# Designing an antibody Fv against a DNA polymerase beta-like region

The target is the DNA polymerase beta-like region from Methanospirillum.

Target sequence: MNRDQEGFSSDEKVIFNVIYSYASQIQEKYGEKIKRVILFGSWARGEGNSGSDVDLLVITSKLPIKSKIDIIGTACSFFTKTNVYLSIKVFSEDEFEQERDFSFIKTVIMEGKQIA

Starting Fv, with heavy (HC) and light (LC) chains each numbered sequentially: VH: EVQLQESGPSLVKPSQTLSLTCSVTGDSVSSKSWSWIRKFPGNKLEYMGYIDREGDAYYHPSLKSRISITRDTSKNQYYLQLNSVTTEDTATYYCARYGLSYWGQGTSVTVSS VL: DIVLTQSPATLSVTPGDSVSLSCRASQSVSKNIHWYQQKSHESPRLLIKYAFFRLSGIPSRFSGSGSGTDFTLSINSVETEDFGMYFCQQSSSDPRTFGGGTKLEIK

This is the structural model for those sequences.
């Protein structure tokens, strides 16, 4: 895998640009209500390839369900434009803390890379 | 395409309220978050606060007791009020979209007797 | 508050020189540093997001690097239109803060 001067492969450059663009868009809408954006799954483990989903956990302050749907829905436009599939999970801070000891959140804590 | 324009007084007396308007074209005030930033003499920038798409405002802690950011979505405008100004509030005031990729031209405000 | 310290305060160069501008954060901001240029009588212009992602329309002579607390904006072969103020800004925690700036001026 060829890497540029910043240590990124061409695939990683595309993926991280999409992730940061997504994070920027939801922050443009919700500001500080977007507490954390965490990459997990195969891309966080260094096992990602062009066929891998990009798994993101978005941690928010408490939001109404319509806002959670909008956060997830904002990711859909990136597949059309970039052929990168963003798989979004949205947790409030309280939900994240309540589920800290369950397998999904433990996996995110162990392997996750905070993006924003 | 997104354009922001500040308007308001260029001179305000101490103890008065500074009121500024930001007019937005090319985007909807109700769909994004919108910021106020100021630049003091000596090139110091301060992020004053913002209003989000739900209408909730967030303020720099040092300003929280005297700042208000509001909006009028029907006019596609948002506003800054800064109460009890002093000469230390003399600055160029900018409106900007939250991500700071779109800025107004800035408006110079002097606080002087 | 996260304090961003920019150095040097003033950098005097001849067009064609290559320069590096430093931004140091008082605590880790990961890659949440953004770089702005401001010329006289103009609004700030965003150059670099997230330490090294150059915005569309920004000349390739501008590049950014760093992570954590130490960040650099590099300008390879300075051109006459590049003279002005340069600011870093962090978005890692509230309140958002700016560095004190570096003035790039002609020697």
């Amino acid at each position: 895998m060829n890497r540029d001067q910043e240590g990124f492969s061409s695939d990683e450059k595309v993926i991280f640009n999409v992730i940061y663009s997504y994070a920027s868009q939801i922050q443009e809408k919700y500001g500080e209500k977007i507490k954390r954006v965490i990459l997990f799954g195969s891309w966080a483990r260094g096992e990602g390839n062009s066929g891998s989903d990009v798994d993101l956990l978005v941690i928010t302050s408490k939001l109404p369900i319509k806002s959670k749907i909008d956060i997830i829905g904002t990711a859909c436009s990136f597949f059309t434009k970039t052929n990168v599939y963003l798989s979004i999970k949205v947790f409030s801070e309280d939900e994240f803390e309540q589920e800290r000891d369950f397998s999904f959140i433990k996996t995110v804590i162990m392997e996750g890379k905070q993006i924003a | 395409e997104v354009q922001l324009q500040e308007s308001g007084p260029s001179l305000v007396k101490p103890s008065q309220t500074l009121s500024l308007t930001c007019s937005v074209t090319g985007d909807s005030v109700s769909s994004k978050s919108w910021s106020w930033i100021r630049k003091f003499p000596g090139n110091k920038l301060e992020y004053m606060g913002y209003i989000d798409r739900e209408g909730d405002a967030y303020y720099h802690p040092s300003l929280k007791s005297r700042i208000s950011i509001t909006r009028d979505t029907s006019k596609n405008q948002y506003y800054l009020q800064l109460n009890s100004v002093t000469t230390e509030d003399t600055a160029t005031y900018y409106c900007a979209r939250y991500g700071l990729s779109y800025w107004g031209q800035g408006t110079s405000v002097t606080v002087s007797s | 508050d996260i304090v961003l310290t920019q150095s040097p305060a003033t950098l005097s160069v001849t067009p064609g020189d290559s320069v590096s501008l430093s931004c140091r954060a008082s605590q880790s901001v990961s890659k949440n540093i953004h770089w702005y240029q401001q010329k006289s009588h103009e609004s700030p212009r965003l150059l670099i997001k997230y330490a090294f992602f150059r915005l569309s329309g920004i000349p390739s002579r501008f590049s950014g690097s760093g992570s954590g607390t130490d960040f650099t904006l590099s300008i390879n072969s300075v051109e006459t239109e590049d003279f002005g103020m340069y600011f870093c800004q962090q978005s890692s925690s509230d309140p958002r803060t700016f560095g004190g700036g570096t003035k790039l001026e002609i020697k």

All structures, and all verdicts on whether a mutation helps or harms binding, are computed rather than measured.

## Mutant 1

Do HC Y50F, LC Y50L and LC F52I sacrifice binding strength? Yes, predicted strength falls sharply. In the starting design, HC Y50 lies against target G31 and E32 and hydrogen-bonds to the E32 backbone. LC Y50 touches target Y20 and hydrogen-bonds to Q27, while LC F52 meets target F8. The mutant has no reliable placement, but losing two hydroxyls and two rings plausibly costs both hydrogen bonds and packing.

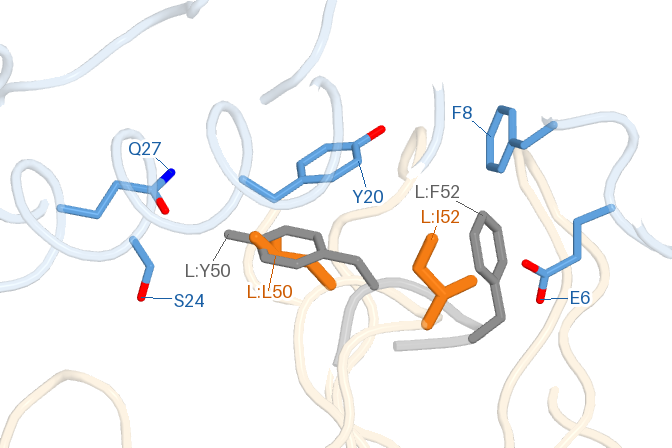
LC Y50L and F52I near target F8, Y20 and Q27, with old side chains gray, new ones orange and target residues blue. These views use one predicted model apiece and draw its polar contacts as dashes; some don't hold up in repeat predictions, and the text doesn't count them.

## Mutant 2

Does LC R96N enhance binding? No, it reduces predicted binding. LC R96 forms a salt bridge with target E32. The new arrangement is uncertain, but a short, neutral asparagine cannot supply that charge pair, which probably explains the loss.

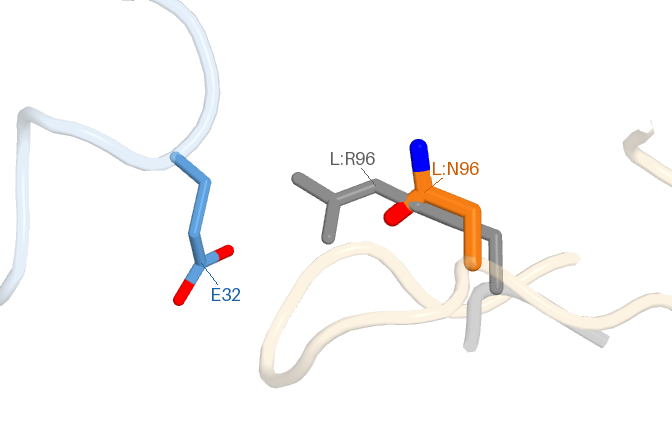
LC R96N beside target E32.

## Mutant 3

If a mutant with HC R53W and Y98R were built, would it beat the current lead? Probably not; it is expected to fall far short. HC R53 rests against target K29 and Y30 and pairs with D70, while HC Y98 covers target Q27 and G31. Both sites change in shape and charge, and without a dependable model we cannot divide the blame.

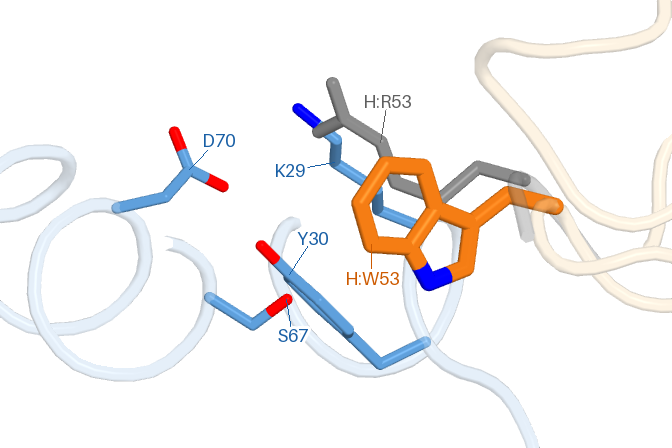
HC R53W with target K29, Y30, S67 and D70.

## Mutant 4

Do HC Y98H, LC K49Y and LC R96K cost binding strength? Yes, the computed loss is large. They alter the ring lying on target Q27 and G31, the lysine hydrogen-bonded to target S24, and the arginine paired with target E32, respectively. Lysine keeps the charge at LC 96, but the complex is too uncertain to tell whether the salt bridge survives.

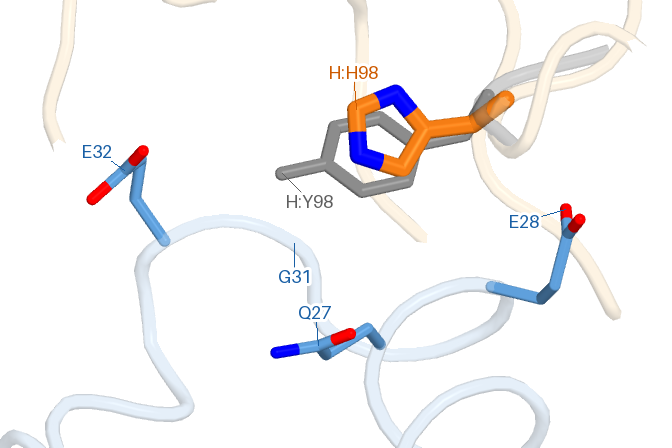
HC Y98H, overlaid on the earlier design's pose, near target Q27, E28, G31 and E32.

## Mutant 5

Does combining HC R53G, HC G99T and LC F53I enhance binding? Yes, predicted binding improves, and this mutant becomes the current lead.

Glycine at HC 53 keeps the backbone hydrogen bond to target K29. It gives up side-chain packing and the salt bridge to target D70, but also removes a positive charge from beside K29. HC T99 retains the backbone bond to target E28 and adds packing and a side-chain hydrogen bond there, as suits a hydroxyl near a carboxylate. LC I53 still touches target N17 and Y20, though not F16. Elsewhere, LC F52 reaches target Y20, and the LC G66 backbone bonds to target E6. A firmer hold on E28 and less repulsion could both contribute.

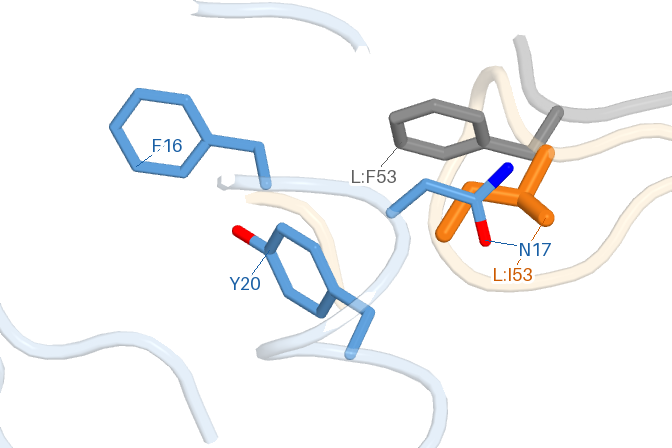
LC F53I beside target F16, N17 and Y20.

## Mutant 6

Would a mutant carrying HC S101E and LC K31R outbind the current lead? Most likely, yes, according to the prediction, and both mutations carry forward. Arginine at LC 31 keeps the lysine's salt bridge to target E6 and packs against F8 instead of Y20; its flat guanidinium group is well suited to an aromatic neighbor. LC F52 also gains contact with target E6. HC 101 has no stable contact before or after, so the visible changes center on the light chain, though neither mutation is tested alone.

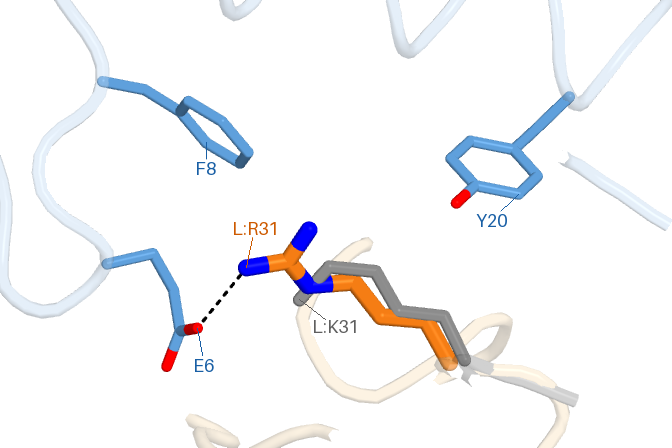
LC K31R with target E6, F8 and Y20.

## Mutant 7

Do HC S33E and D52L sacrifice binding strength? Yes, a great deal of it in the prediction. HC S33 hydrogen-bonds to the backbone of target E28 and K29, and HC D52 pairs with target K33. No trustworthy complex emerges. Leucine cannot make that salt bridge, and glutamate may crowd the backbone contact while bringing negative charge near target E28.

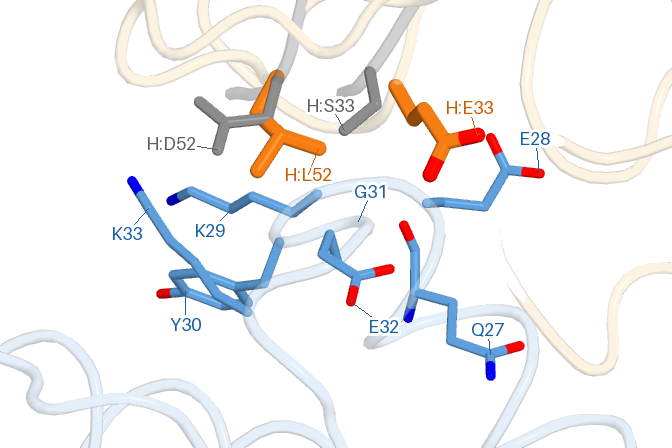
HC S33E and D52L, overlaid on the earlier design's pose, along target Q27 through K33.

## Mutant 8

Does pairing HC R97W with LC R31K improve binding? No, modelled binding is much weaker, and the binding geometry is unresolved. HC R97 packs against target E28 and forms a salt bridge with it, while LC R31 engages target E6 and F8. Since lysine at LC 31 is tolerated in mutant 5, removing E28's charge partner is the likelier cause.

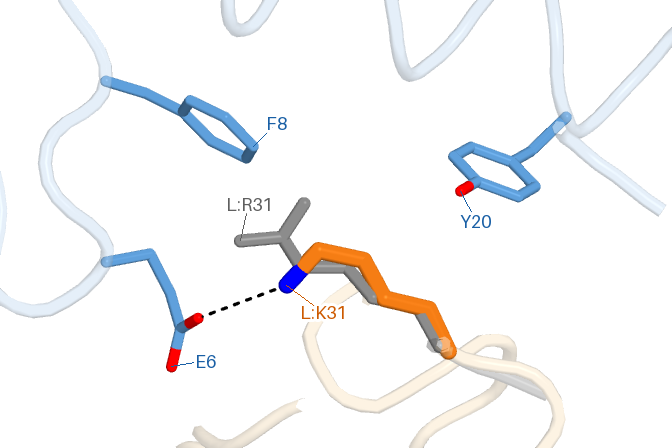
LC R31K near target E6, F8 and Y20.

## Mutant 9

Suppose we built HC E54Y, HC Y98Q and LC Y50W together: would they beat the current lead? Probably not; the prediction puts them far behind. HC E54 touches target Y30, pairs with K33 and hydrogen-bonds to S67. HC Y98 covers target Q27 and G31, and LC Y50 meets target Y20, S24 and Q27. The new contacts cannot be assigned, but a lost charge, a lost ring and a bulkier ring are all possible liabilities.

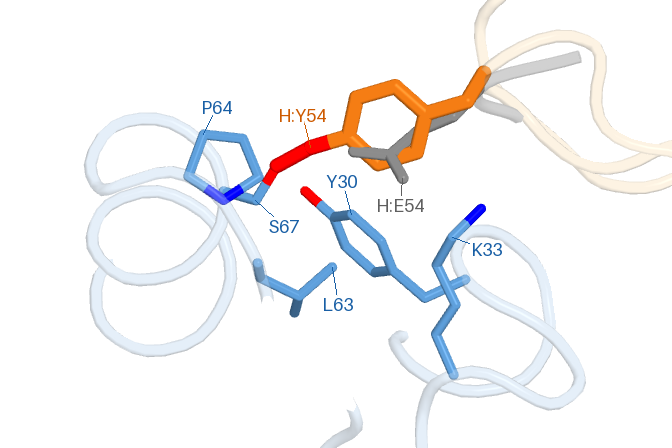
HC E54Y with target Y30, K33 and S67.

## Mutant 10

Does HC G53F sacrifice binding strength? No, predicted strength improves, making this the current lead. Glycine offers only a backbone hydrogen bond to target K29, which phenylalanine trades for packing against K29 and Y30. HC Y98 gains contacts with target E28 and the E32 backbone. Meanwhile, the HC S33 side chain loses its bond to the target E28 backbone, and HC E54 lets go of target Y30 and S67.

Here a single mutation earns the credit. An uncharged ring probably suits the lysine's hydrocarbon stem and the neighboring tyrosine, without arginine's repulsion. We cannot extend that to every aromatic: tryptophan fares badly in mutant 3, albeit alongside another mutation.

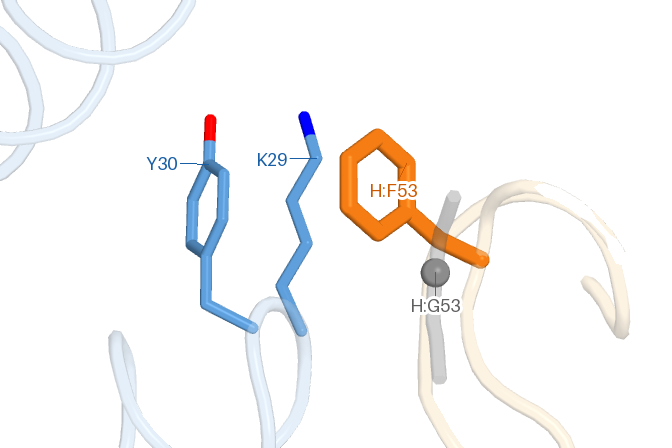
HC G53F beside target K29 and Y30.

## Mutant 11

Do HC D52S, LC S30T and LC Y50V enhance binding? No, they greatly reduce predicted binding. HC S52 loses the salt bridge to target K33, and LC T30 loses serine's hydrogen bond to the target Q114 backbone. LC V50 still touches target Y20 but has no hydroxyl for Q27. New packing between HC Y50 and target E32 apparently cannot offset these polar losses.

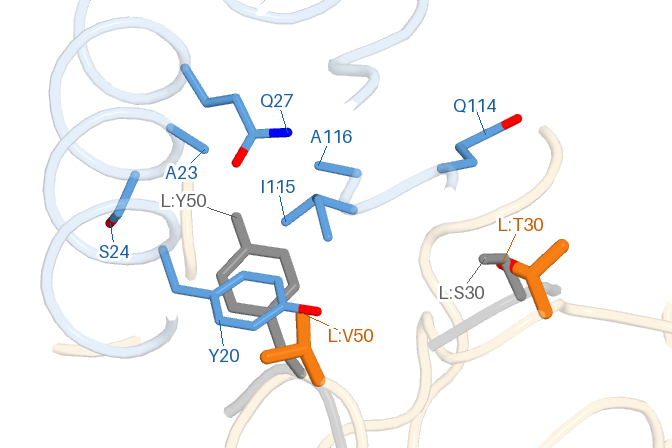
LC Y50V and S30T near target Y20, Q27 and Q114.

## Mutant 12

Would an Fv built with HC R97N, HC T99H and LC K49Y surpass the current lead? Probably not; it is computed to fall short. HC N97 offers target E28 a hydrogen bond in place of a salt bridge and packing. HC H99 gains contacts with target S24 and Q27 but loses threonine's side-chain bond to E28. LC 49 only grazes target S21 and S24 either way, and LC N32 loses contact with target A116. The extra histidine contacts seem a poor exchange for a looser grip on E28.

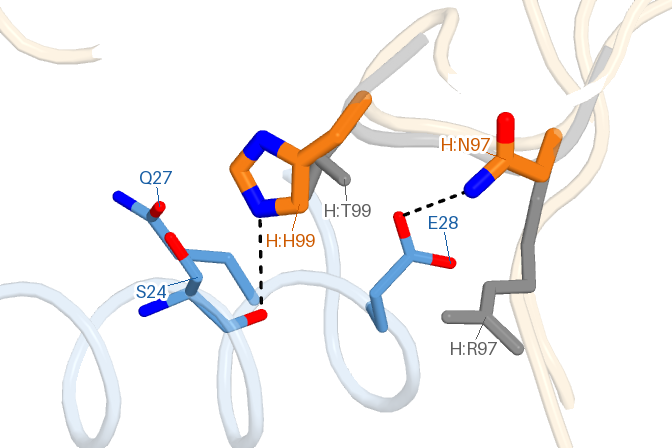
HC T99H and R97N with target S24, Q27 and E28.

## Mutant 13

Do HC Y50W, LC Y50L and LC I53L give up binding strength? Yes, the predicted drop is steep. HC W50 lies against target E32 but loses the bond to its backbone and the contact with G31. LC L50 touches target Y20 and I115 without bonding to Q27. LC L53 merely brushes target F16, N17 and Y20, where isoleucine packs in the current lead. Hydrophobicity alone seems insufficient when hydroxyls and shape are lost.

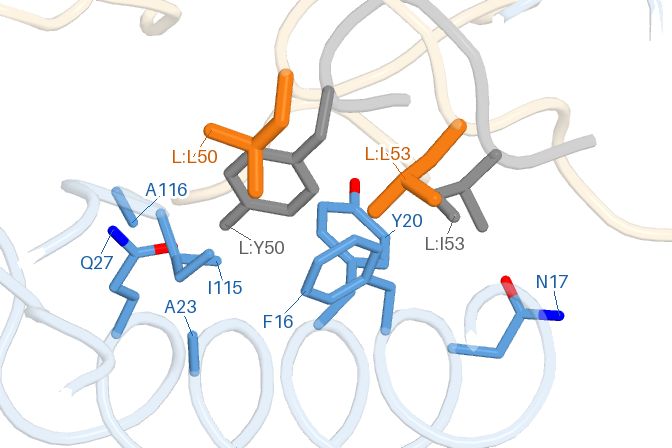
LC Y50L and I53L near target F16, N17, Y20, Q27 and I115.

## Mutant 14

Does HC T99R with LC Y50L strengthen binding? No, it is expected to weaken binding severely, and no convincing complex results. HC T99 fits against target Q27 and E28, hydrogen-bonding to the latter. Arginine complements E28's charge but may be too long for the site. Leucine again removes the LC Y50 hydroxyl that bonds to target Q27, so either mutation could be responsible.

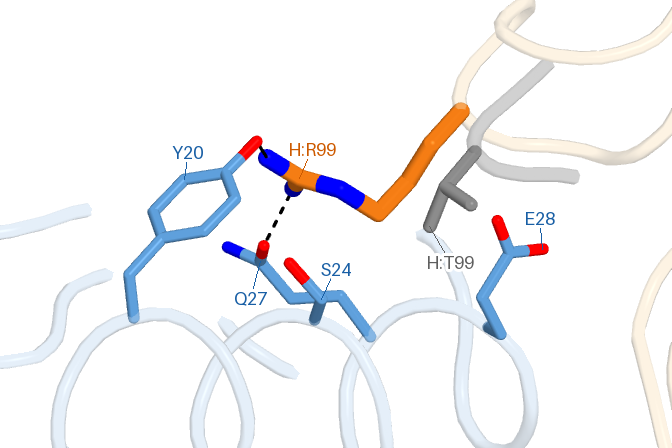
HC T99R with target Y20, S24, Q27 and E28.

## Mutant 15

If we made HC S31Q and LC R31E, would the mutant beat the current lead? Probably not; its predicted binding is weaker. HC 31 skims target K29 with either side chain. At LC 31, arginine's packing against target F8 gives way to a glutamate hydrogen bond with Y20. LC F52 gains target R3 and D4 but loses F16, while LC S30 and N32 release target Q114 and A116. The charge reversal may unsettle this whole edge of the interface.

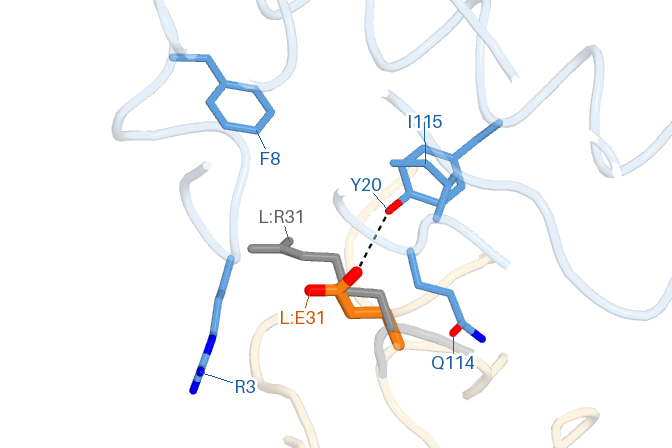
LC R31E near target R3, F8, Y20 and Q114.

## Mutant 16

Do HC S33M and E54W sacrifice binding strength? Yes, computed strength drops heavily. Methionine lacks the hydroxyl through which HC S33 bonds to the target K29 backbone, and tryptophan cannot replace the salt bridge from HC E54 to target K33. Added bulk may also matter, though the mutant's position is too doubtful to show it.

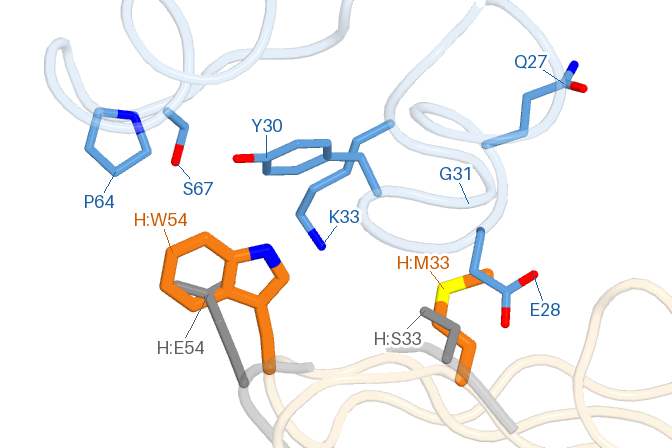
HC S33M and E54W near target E28, Y30, K33 and S67.

## Mutant 17

Do LC S30L and S92L enhance binding? Yes, they enhance predicted binding, and both join the current lead. LC L30 exchanges a hydrogen bond to the target Q114 backbone for packing against that residue. LC L92 reaches target A116, whereas serine has no lasting contact. LC N32 gains a bond to the target I115 backbone, although HC Y98 loses its bond to target E32 and LC F52 leaves target F16. Together, the leucines appear to give the target's C-terminal strand a nonpolar surface to rest on.

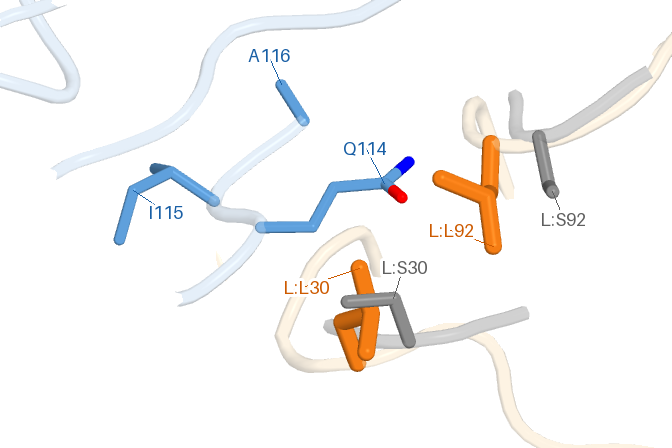
LC S30L and S92L beside target Q114, I115 and A116.

## Mutant 18

Assuming HC D52S and T99F were built together, would they outbind the current lead? Probably not; the mutant is predicted to trail it. Serine again forfeits the salt bridge to target K33. HC F99 packs against target S24 and E28 and keeps its backbone bond to E28, but loses the hydroxyl bond and the Q27 contact. At target E32, HC Y58 gains packing as LC D94 loses it. The missing polar interactions plausibly outweigh the new packing.

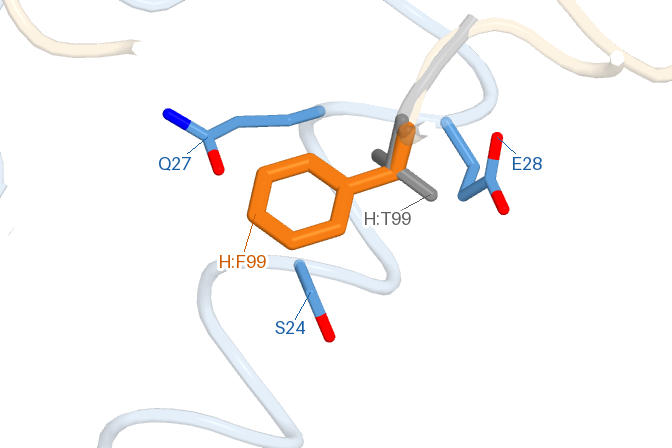
HC T99F with target S24, Q27 and E28.

## What does this target want from a binder?

The best design overall is mutant 17, predicted to bind far better than the start. It carries HC R53F, G99T and S101E, with LC S30L, K31R, F53I and S92L.

Final sequences: VH: EVQLQESGPSLVKPSQTLSLTCSVTGDSVSSKSWSWIRKFPGNKLEYMGYIDFEGDAYYHPSLKSRISITRDTSKNQYYLQLNSVTTEDTATYYCARYTLEYWGQGTSVTVSS VL: DIVLTQSPATLSVTPGDSVSLSCRASQSVLRNIHWYQQKSHESPRLLIKYAFIRLSGIPSRFSGSGSGTDFTLSINSVETEDFGMYFCQQSLSDPRTFGGGTKLEIK

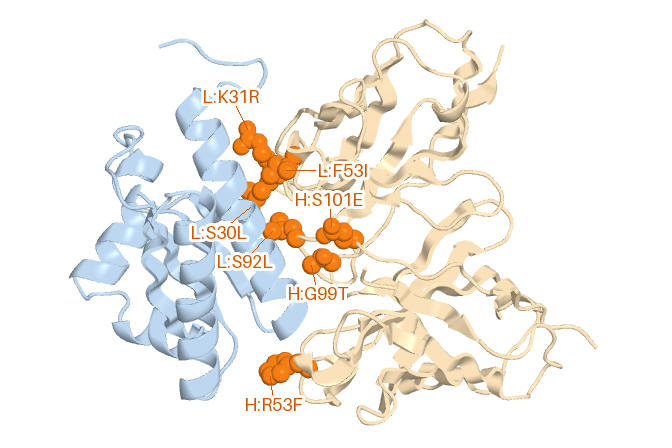
The final complex, with the target pale blue, the binder pale orange and side chains that differ from the start as orange spheres.

The predictions favor a heavy chain that grips target E28 through K33 with well-placed polar groups. Target E28 takes a positive partner at HC R97, a small hydroxyl side chain at HC T99, and backbone bonds from HC S33, Y98 and T99. Target K33 takes the acids HC D52 and E54. The hydroxyls of HC S33 and Y50 engage the target backbone, while rings supply packing: HC F53 against target K29 and Y30, and HC Y98 against target Q27, E28 and G31.

On the light chain, they favor tyrosine at LC 50 for target Y20 and Q27, with LC R31, F52 and I53 covering the patch formed by target F8, N17 and Y20. Leucines at LC 30 and 92 extend the interface to the target's C-terminal strand. LC R96 also looks worth keeping: replacing it hurts the starting design, although its salt bridge is absent from the final model.

The predictions disfavor removing the charge partners of target E28 and K33, putting large side chains at HC 33 or 99, reversing the charge at LC 31, and replacing HC Y50, HC Y98 or LC Y50. Most of these lessons rest on combined mutations, so they are firmer as a pattern than position by position: preserve the polar core, and add nonpolar packing around its edges.